# An antibody Fv against a K+ channel tetramerization domain protein

Our target is the K+ channel tetramerization domain protein from Ancylostoma caninum.

Target sequence: MSDIVVLNVGGKKFFTTVDTLTSAKPEEHTYFTFLDYSKGEIFIDRDPAVFNYTLNFLRESRVIIPADMFTRELILDDARFYGLKKFTRMLEWAMGLQGYQVIDVMDPICQHHYLAHDK

Starting Fv (each chain numbered sequentially; H: marks heavy residues, L: light, and target residues have no prefix): VH: QVQLVQSGAEVKKPGSSVKVSCKASGGSIRSTLNSWVRQAPGQGLEWMGSIKLIIGLLNYAQKFQGRVTITADESTSTAYMELSSLRSEDTAVYYCARITLNPSSHWGQGTLVTVSS VL: DIQMTQSPSSVSASVGDRVTITCRASQGDVSWLNWYQQKPGKAPKLLIYANTNLQSGVPSRFSGSGSGTDFTLTISSLQPEDFATYYCQQLGYSHTFGQGTKVEIK

Predicted complex (target, then binder):
Amino acid sequence: MSDIVVLNVGGKKFFTTVDTLTSAKPEEHTYFTFLDYSKGEIFIDRDPAVFNYTLNFLRESRVIIPADMFTRELILDDARFYGLKKFTRMLEWAMGLQGYQVIDVMDPICQHHYLAHDK
Amino acid sequence: QVQLVQSGAEVKKPGSSVKVSCKASGGSIRSTLNSWVRQAPGQGLEWMGSIKLIIGLLNYAQKFQGRVTITADESTSTAYMELSSLRSEDTAVYYCARITLNPSSHWGQGTLVTVSS
Amino acid sequence: DIQMTQSPSSVSASVGDRVTITCRASQGDVSWLNWYQQKPGKAPKLLIYANTNLQSGVPSRFSGSGSGTDFTLTISSLQPEDFATYYCQQLGYSHTFGQGTKVEIK
């Protein structure tokens, strides 16, 4: 059974598991890789406003991002901070696209963008 | 609160191997990043490798690939680093450390390994 | 493995001086960089974690800045206890250290 983790992001608490934070494909060596999970609550000194998008991507290897550019910039800023390099590449590609976007690691178009950048 | 206690100093001959232990008192060894760092006399810090059991992470520095083996035993809360084919250049203080991004950093006291004929 | 190059290798400074130490990655972007202080015969002590965050108990005269390939540790007003060697360490696929910067009394 995976351990329950409480993340306190700028005063807002998020409940998840170690497996969720550390097993999300295709990400490796993220911010969550280097956390000490033997502590209870983990404080992260950042704005929680869009953290749910990063967390939901870690949960499902997919996430829907909204159409508005300001919110997309905030999500991208979080993805960069938390070191989700593949998610970051997909978000960078999606920044210029109209309407909401589905970021999904199994989508061949998304795969093209995060695999191509690694080369 | 957390203390990392390393095995004692060793004197080794060239061509042999050394295995240094690092026992944690308090906290789970399973859920932390356990790193090995060495420092030759008068020289800087050199990362050798890291292990994190809960996620199956095991990485070695390219320089030591093939000569270093890092393991951990959750039941005894002890990490190990073994370095083979020792040379005089391997004379150094070897540290174990817990390195994290949620402001906790714990270092062992260091283990002097001297390689001489 | 990413190489981290620190500048300068040593600096001779007086109490009260502003000291700046830089760390540059050889390739690619570094996501997280830690700064350590080490005194002779002692294990390193964490000063700054994740680029800019001050470790508990570390004086506010220490600050970290930078992102990507260039990072800086600044000591705004050097104190007698700050004479030591300073190291950066990047965390990623490898966890490499810079070669160190020795801060000496002038």

Every complex here is modeled, and every binding outcome is a prediction rather than a measurement.

## CDR-L1 and CDR-H3

We begin by swapping L:valine 30 to tyrosine. So here's the deal with this variant: it is predicted to bind the target better. Valine has no steady contact, whereas tyrosine rests against Gly83 and Lys85 and hydrogen-bonds through its backbone to His29. The ring's reach presumably outweighs some lost heavy-chain packing. This becomes the current lead.

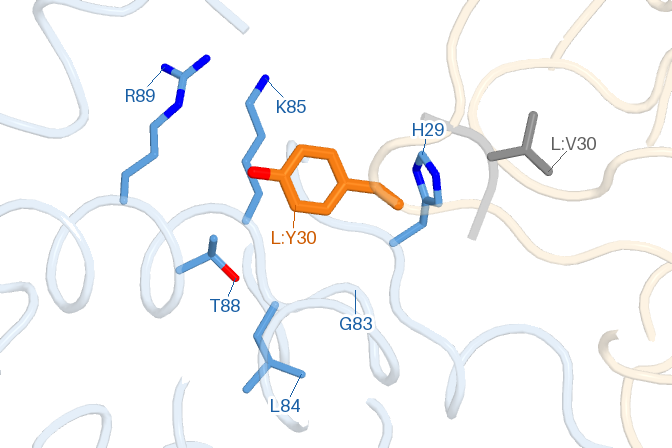
L:valine 30 to tyrosine near His29, Gly83 and Lys85, with the old side chain overlaid in gray, the new one orange and target residues blue. Here and below, any dashes link polar atoms that lie close in one sampled model; a bond that most other predictions lack is treated as absent in the text.

Next come H:asparagine 102 to isoleucine, L:tyrosine 30 to histidine and L:asparagine 51 to glutamine. Together they are predicted to impair binding severely. Isoleucine's side chain cannot reproduce asparagine's hydrogen bond to the Asp36 backbone, and histidine keeps the packing but loses the His29 bond. Either loss could matter. We keep the current lead.

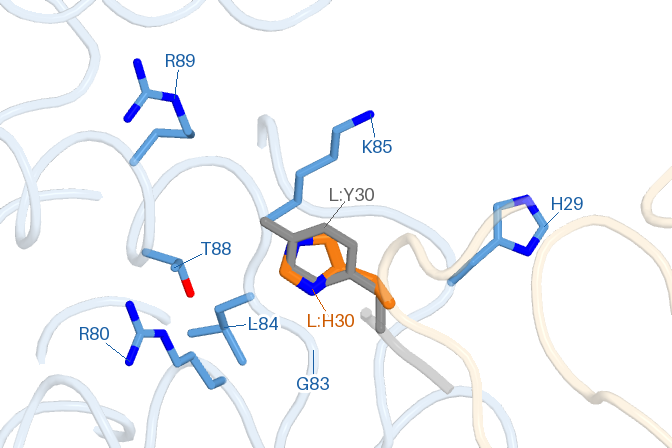
L:tyrosine 30 to histidine, near His29, Gly83 and Lys85.

Now take H:isoleucine 99 to valine, H:leucine 101 to proline, H:proline 103 to leucine and L:tyrosine 30 to arginine. Versus the current lead, this variant is predicted to be much the weaker binder, so we drop it. It cannot be placed reliably on the target, leaving no contacts to compare. One suspect is the new proline, which could disrupt the backbone pairing H:Leu101 makes with Phe34.

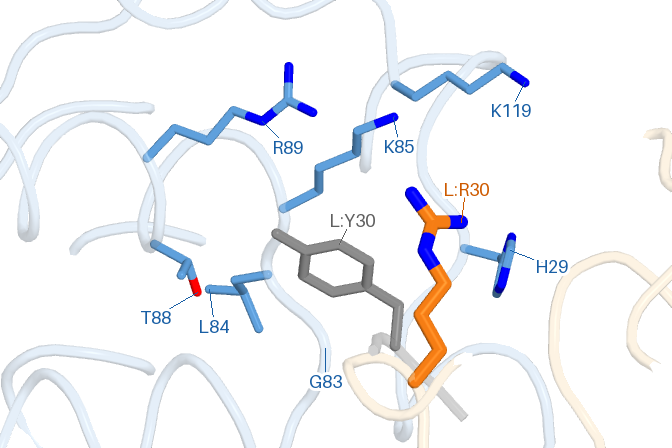
L:tyrosine 30 to arginine, overlaid on the earlier pose near His29 and Lys85.

## The heavy-chain loops and their neighbors

Consider H:serine 31 to tyrosine, H:threonine 32 to valine, H:leucine 33 to methionine and H:asparagine 102 to glutamine. With these swaps present, modeled binding appears enhanced. H:Tyr31 lies against Tyr37 and Ser38 and pairs backbones with Tyr37, where serine only grazes Leu35. Valine settles against Asp36, methionine keeps the Phe34 contact, and the longer glutamine reaches Ile42 while preserving the Asp36 backbone bond. We cannot credit any one swap, and all four enter the current lead.

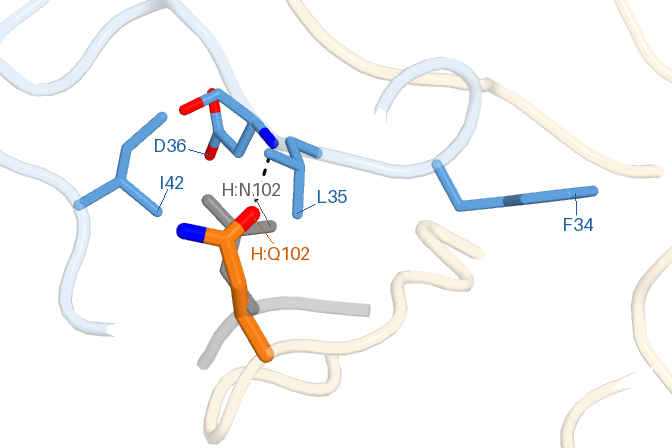
H:asparagine 102 to glutamine, beside Leu35, Asp36 and Ile42.

What about H:isoleucine 54 to valine? Predicted binding after this swap is about the same. The shorter side chain nearly lets go of Val18, while H:Tyr31 picks up Asp3, so close Val18 packing seems dispensable. Isoleucine stays.

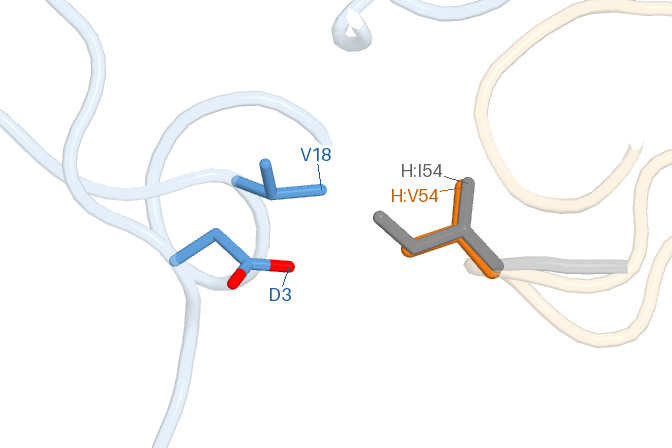
H:isoleucine 54 to valine, near Asp3 and Val18.

Now combine H:tyrosine 31 to glutamine, H:lysine 52 to arginine, H:threonine 100 to phenylalanine and L:tryptophan 32 to tyrosine. Here's the deal: this variant is expected to bind far worse. Glutamine preserves tyrosine's contacts, but arginine loses lysine's bond to the Leu35 backbone. L:Tyr32 makes hydrogen bonds yet packs only against Tyr31, where tryptophan also covers Thr30, Phe34 and Phe81 through Gly83. That shrunken footprint is a plausible cause. We keep none of these.

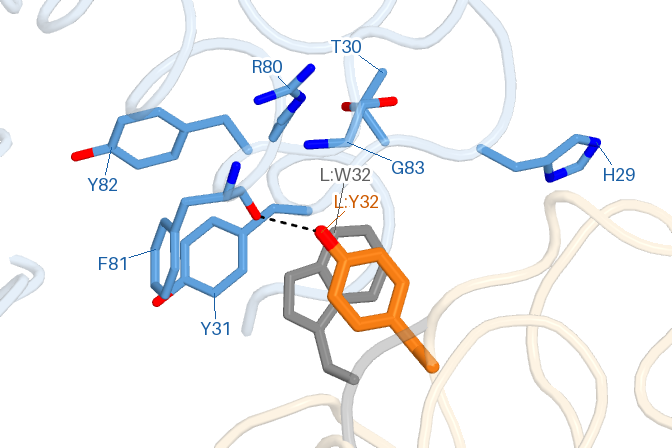
L:tryptophan 32 to tyrosine, among Tyr31, Phe81 and Gly83.

Then we try H:serine 104 to alanine. This probably makes no real difference to predicted binding. Serine only brushes Lys39 and alanine has no lasting contact, so little seems at stake. The current lead stands.

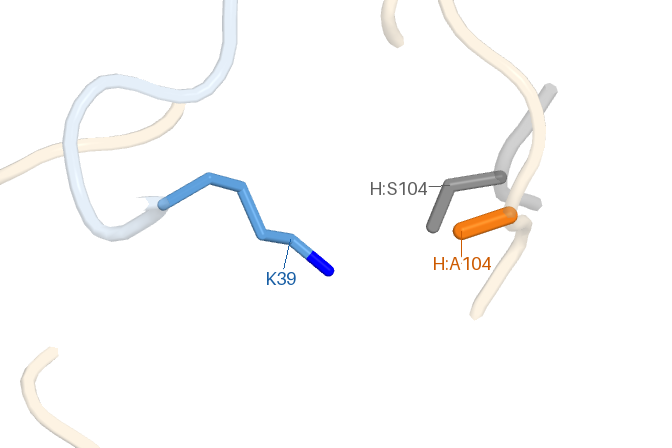
H:serine 104 to alanine, near Lys39.

Take H:tyrosine 31 to serine, H:valine 32 to isoleucine, H:isoleucine 54 to leucine and L:alanine 50 to aspartate. Against the current lead, this is computed to be a far weaker binder, and we set it aside. Leucine adds Tyr37 contact, but serine loses the backbone pairing there and isoleucine loosens from Asp36. Aspartate also brings a charge near the aromatic Tyr31 and Phe81, which may be costly.

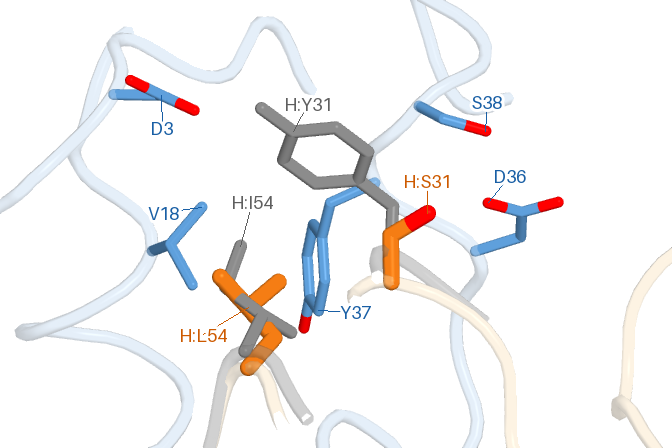
H:tyrosine 31 to serine and H:isoleucine 54 to leucine, near Val18, Tyr37 and Ser38.

## CDR-H2 and the light-chain loops

Here we swap H:isoleucine 54 to leucine, H:isoleucine 55 to leucine and L:tyrosine 93 to serine. In their presence, predicted binding appears enhanced. H:Leu54 keeps Val18 and adds Tyr37, H:Leu55 keeps Thr22 and adds Thr33, and serine largely releases His29. Leucine branches farther from the backbone, which may fit this surface better, although the previous variant shows that H:Leu54 guarantees nothing. All three join the current lead.

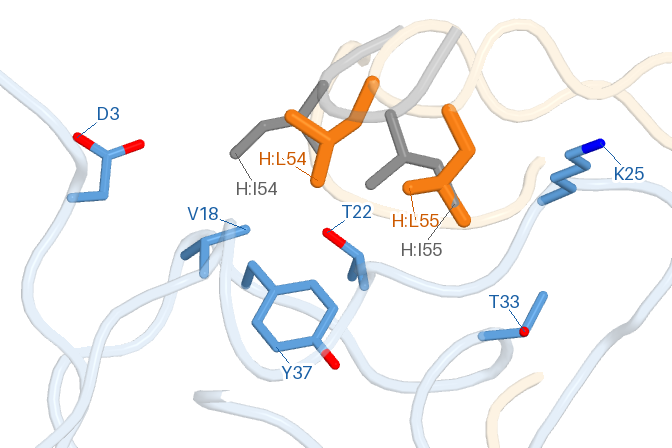
H:isoleucines 54 and 55 to leucine, beside Val18, Thr22, Thr33 and Tyr37.

Next are H:leucine 53 to proline, H:leucine 101 to alanine and L:tryptophan 32 to proline. These are expected to impair binding. Neither residue at H:53 holds a target contact. Alanine keeps the backbone pairing with Phe34 but no longer packs against it, and L:Pro32 retains only Tyr31 from tryptophan's broad patch. Lost nonpolar contact is the likely cost, and we move on without them.

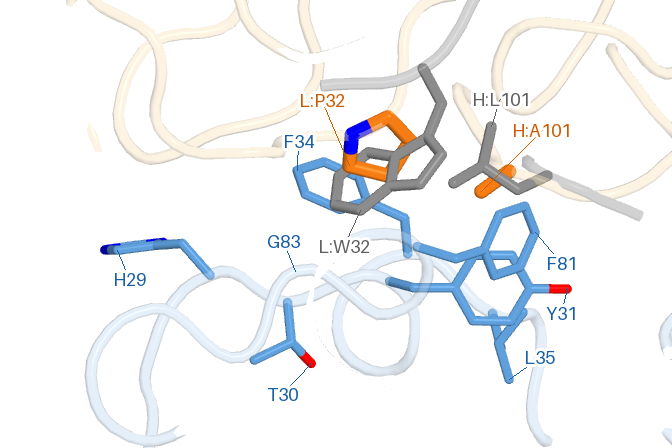
L:tryptophan 32 to proline and H:leucine 101 to alanine, around Tyr31, Phe34 and Phe81.

How about L:histidine 95 to glutamate? Computed binding afterward is about the same. Both side chains lean on Phe34, suggesting this contact doesn't require a ring. Histidine stays.

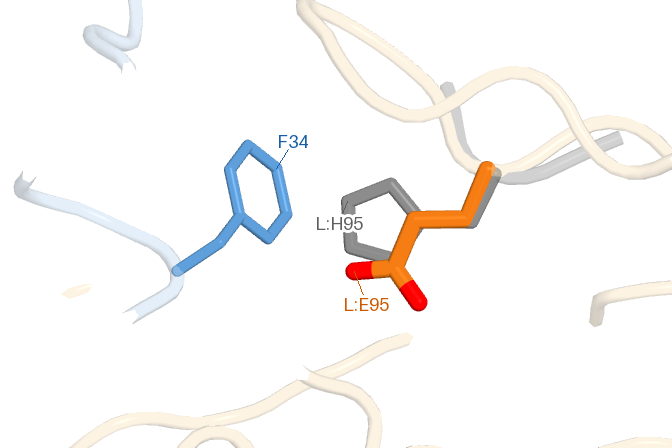
L:histidine 95 to glutamate, beside Phe34.

Now try L:tyrosine 30 to phenylalanine, L:tyrosine 49 to phenylalanine in the framework, L:asparagine 51 to leucine and L:leucine 91 to glycine. The deal with this variant is that it's predicted to bind far worse, so we discard it. L:Phe30 keeps its packing without the His29 bond, while L:Phe49 and L:Leu51 find no steady partner. Glycine gives up most of leucine's contact with Phe34, and H:Leu101 loses its backbone pairing there too. A looser hold on Phe34 may explain the drop.

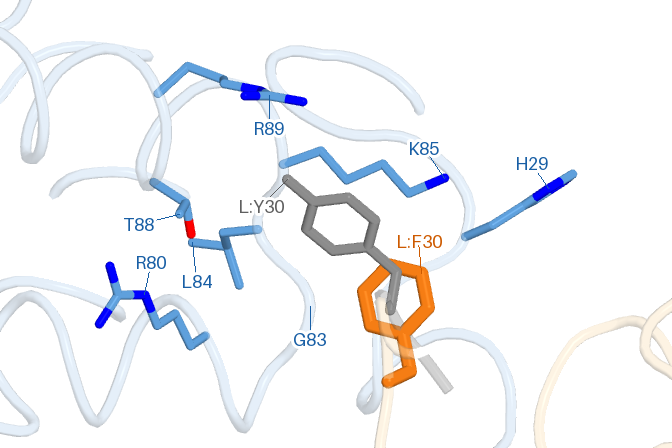
L:tyrosine 30 to phenylalanine, near His29, Gly83 and Lys85.

## Along the target's Phe34 to Lys39

Consider H:leucine 101 to alanine, H:serine 104 to asparagine and L:serine 31 to aspartate. Versus the current lead, this is modeled as a much weaker binder and goes no further. Alanine again loses packing against Phe34, while the other new residues make no stable contact. The contacts don't explain why this fares worse than the earlier H:Ala101 variant.

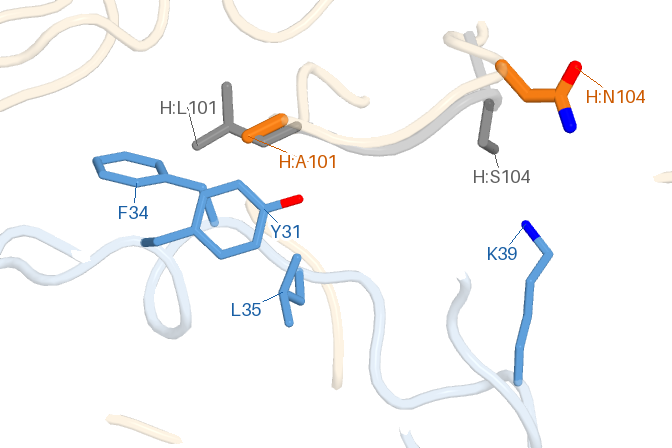
H:leucine 101 to alanine and H:serine 104 to asparagine, near Tyr31, Phe34 and Lys39.

Then take H:tyrosine 31 to serine, H:valine 32 to isoleucine, H:glutamine 102 to methionine and L:serine 93 to aspartate. With these in place, predicted binding appears diminished. H:Ser31 finds new hydrogen bonds but loses tyrosine's packing and its bonds to Asp3 and Tyr37. Methionine fills glutamine's space without bonding to the Asp36 backbone. The other swaps change few contacts, so these losses are the likelier causes.

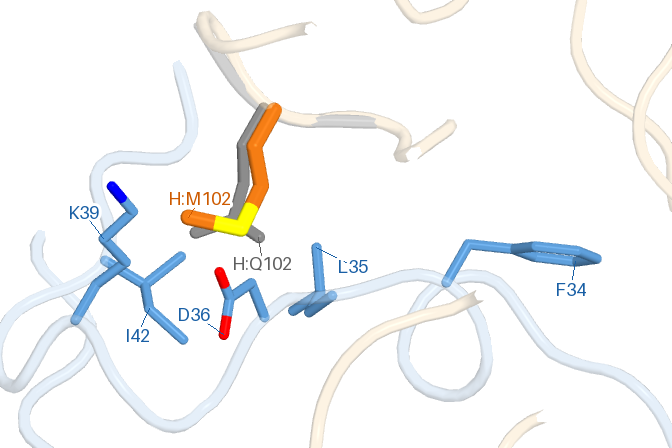
H:glutamine 102 to methionine, beside Leu35, Asp36, Lys39 and Ile42.

## The whole interface

The best design overall carries H:Tyr31, H:Val32, H:Met33, H:Leu54, H:Leu55, H:Gln102, L:Tyr30 and L:Ser93. It is predicted to bind far better than the start, with a confidently modeled interface.

Final sequence: VH: QVQLVQSGAEVKKPGSSVKVSCKASGGSIRYVMNSWVRQAPGQGLEWMGSIKLLLGLLNYAQKFQGRVTITADESTSTAYMELSSLRSEDTAVYYCARITLQPSSHWGQGTLVTVSS VL: DIQMTQSPSSVSASVGDRVTITCRASQGDYSWLNWYQQKPGKAPKLLIYANTNLQSGVPSRFSGSGSGTDFTLTISSLQPEDFATYYCQQLGSSHTFGQGTKVEIK

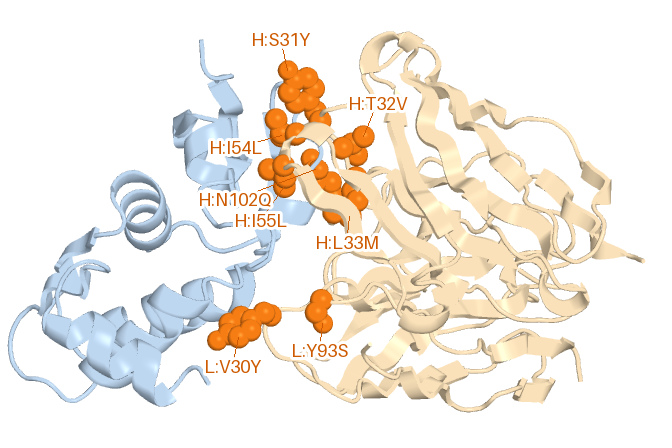
The final complex, with the target pale blue, the binder pale orange and side chains changed from the start as orange spheres.

So what does this target want? Most swaps come in groups, so our assignments are inferences. The predictions favor large aromatics: L:Trp32 spanning Tyr31 and Phe81, L:Tyr30 against Gly83 and Lys85, and H:Tyr31 along Tyr37. They favor nonpolar bulk around Phe34, from H:Leu101, H:Met33 and L:Leu91, with leucines at H:54 and H:55 toward Val18 and Thr22. They also favor side chains that hydrogen-bond to the target's backbone, namely lysine at H:52 and an amide at H:102.

The models tolerate H:Val54, H:Ala104 and L:Glu95 without gain. They disfavor combinations that shrink those aromatics, cut back H:Leu101 or L:Leu91, or replace the H:102 amide with a nonpolar side chain.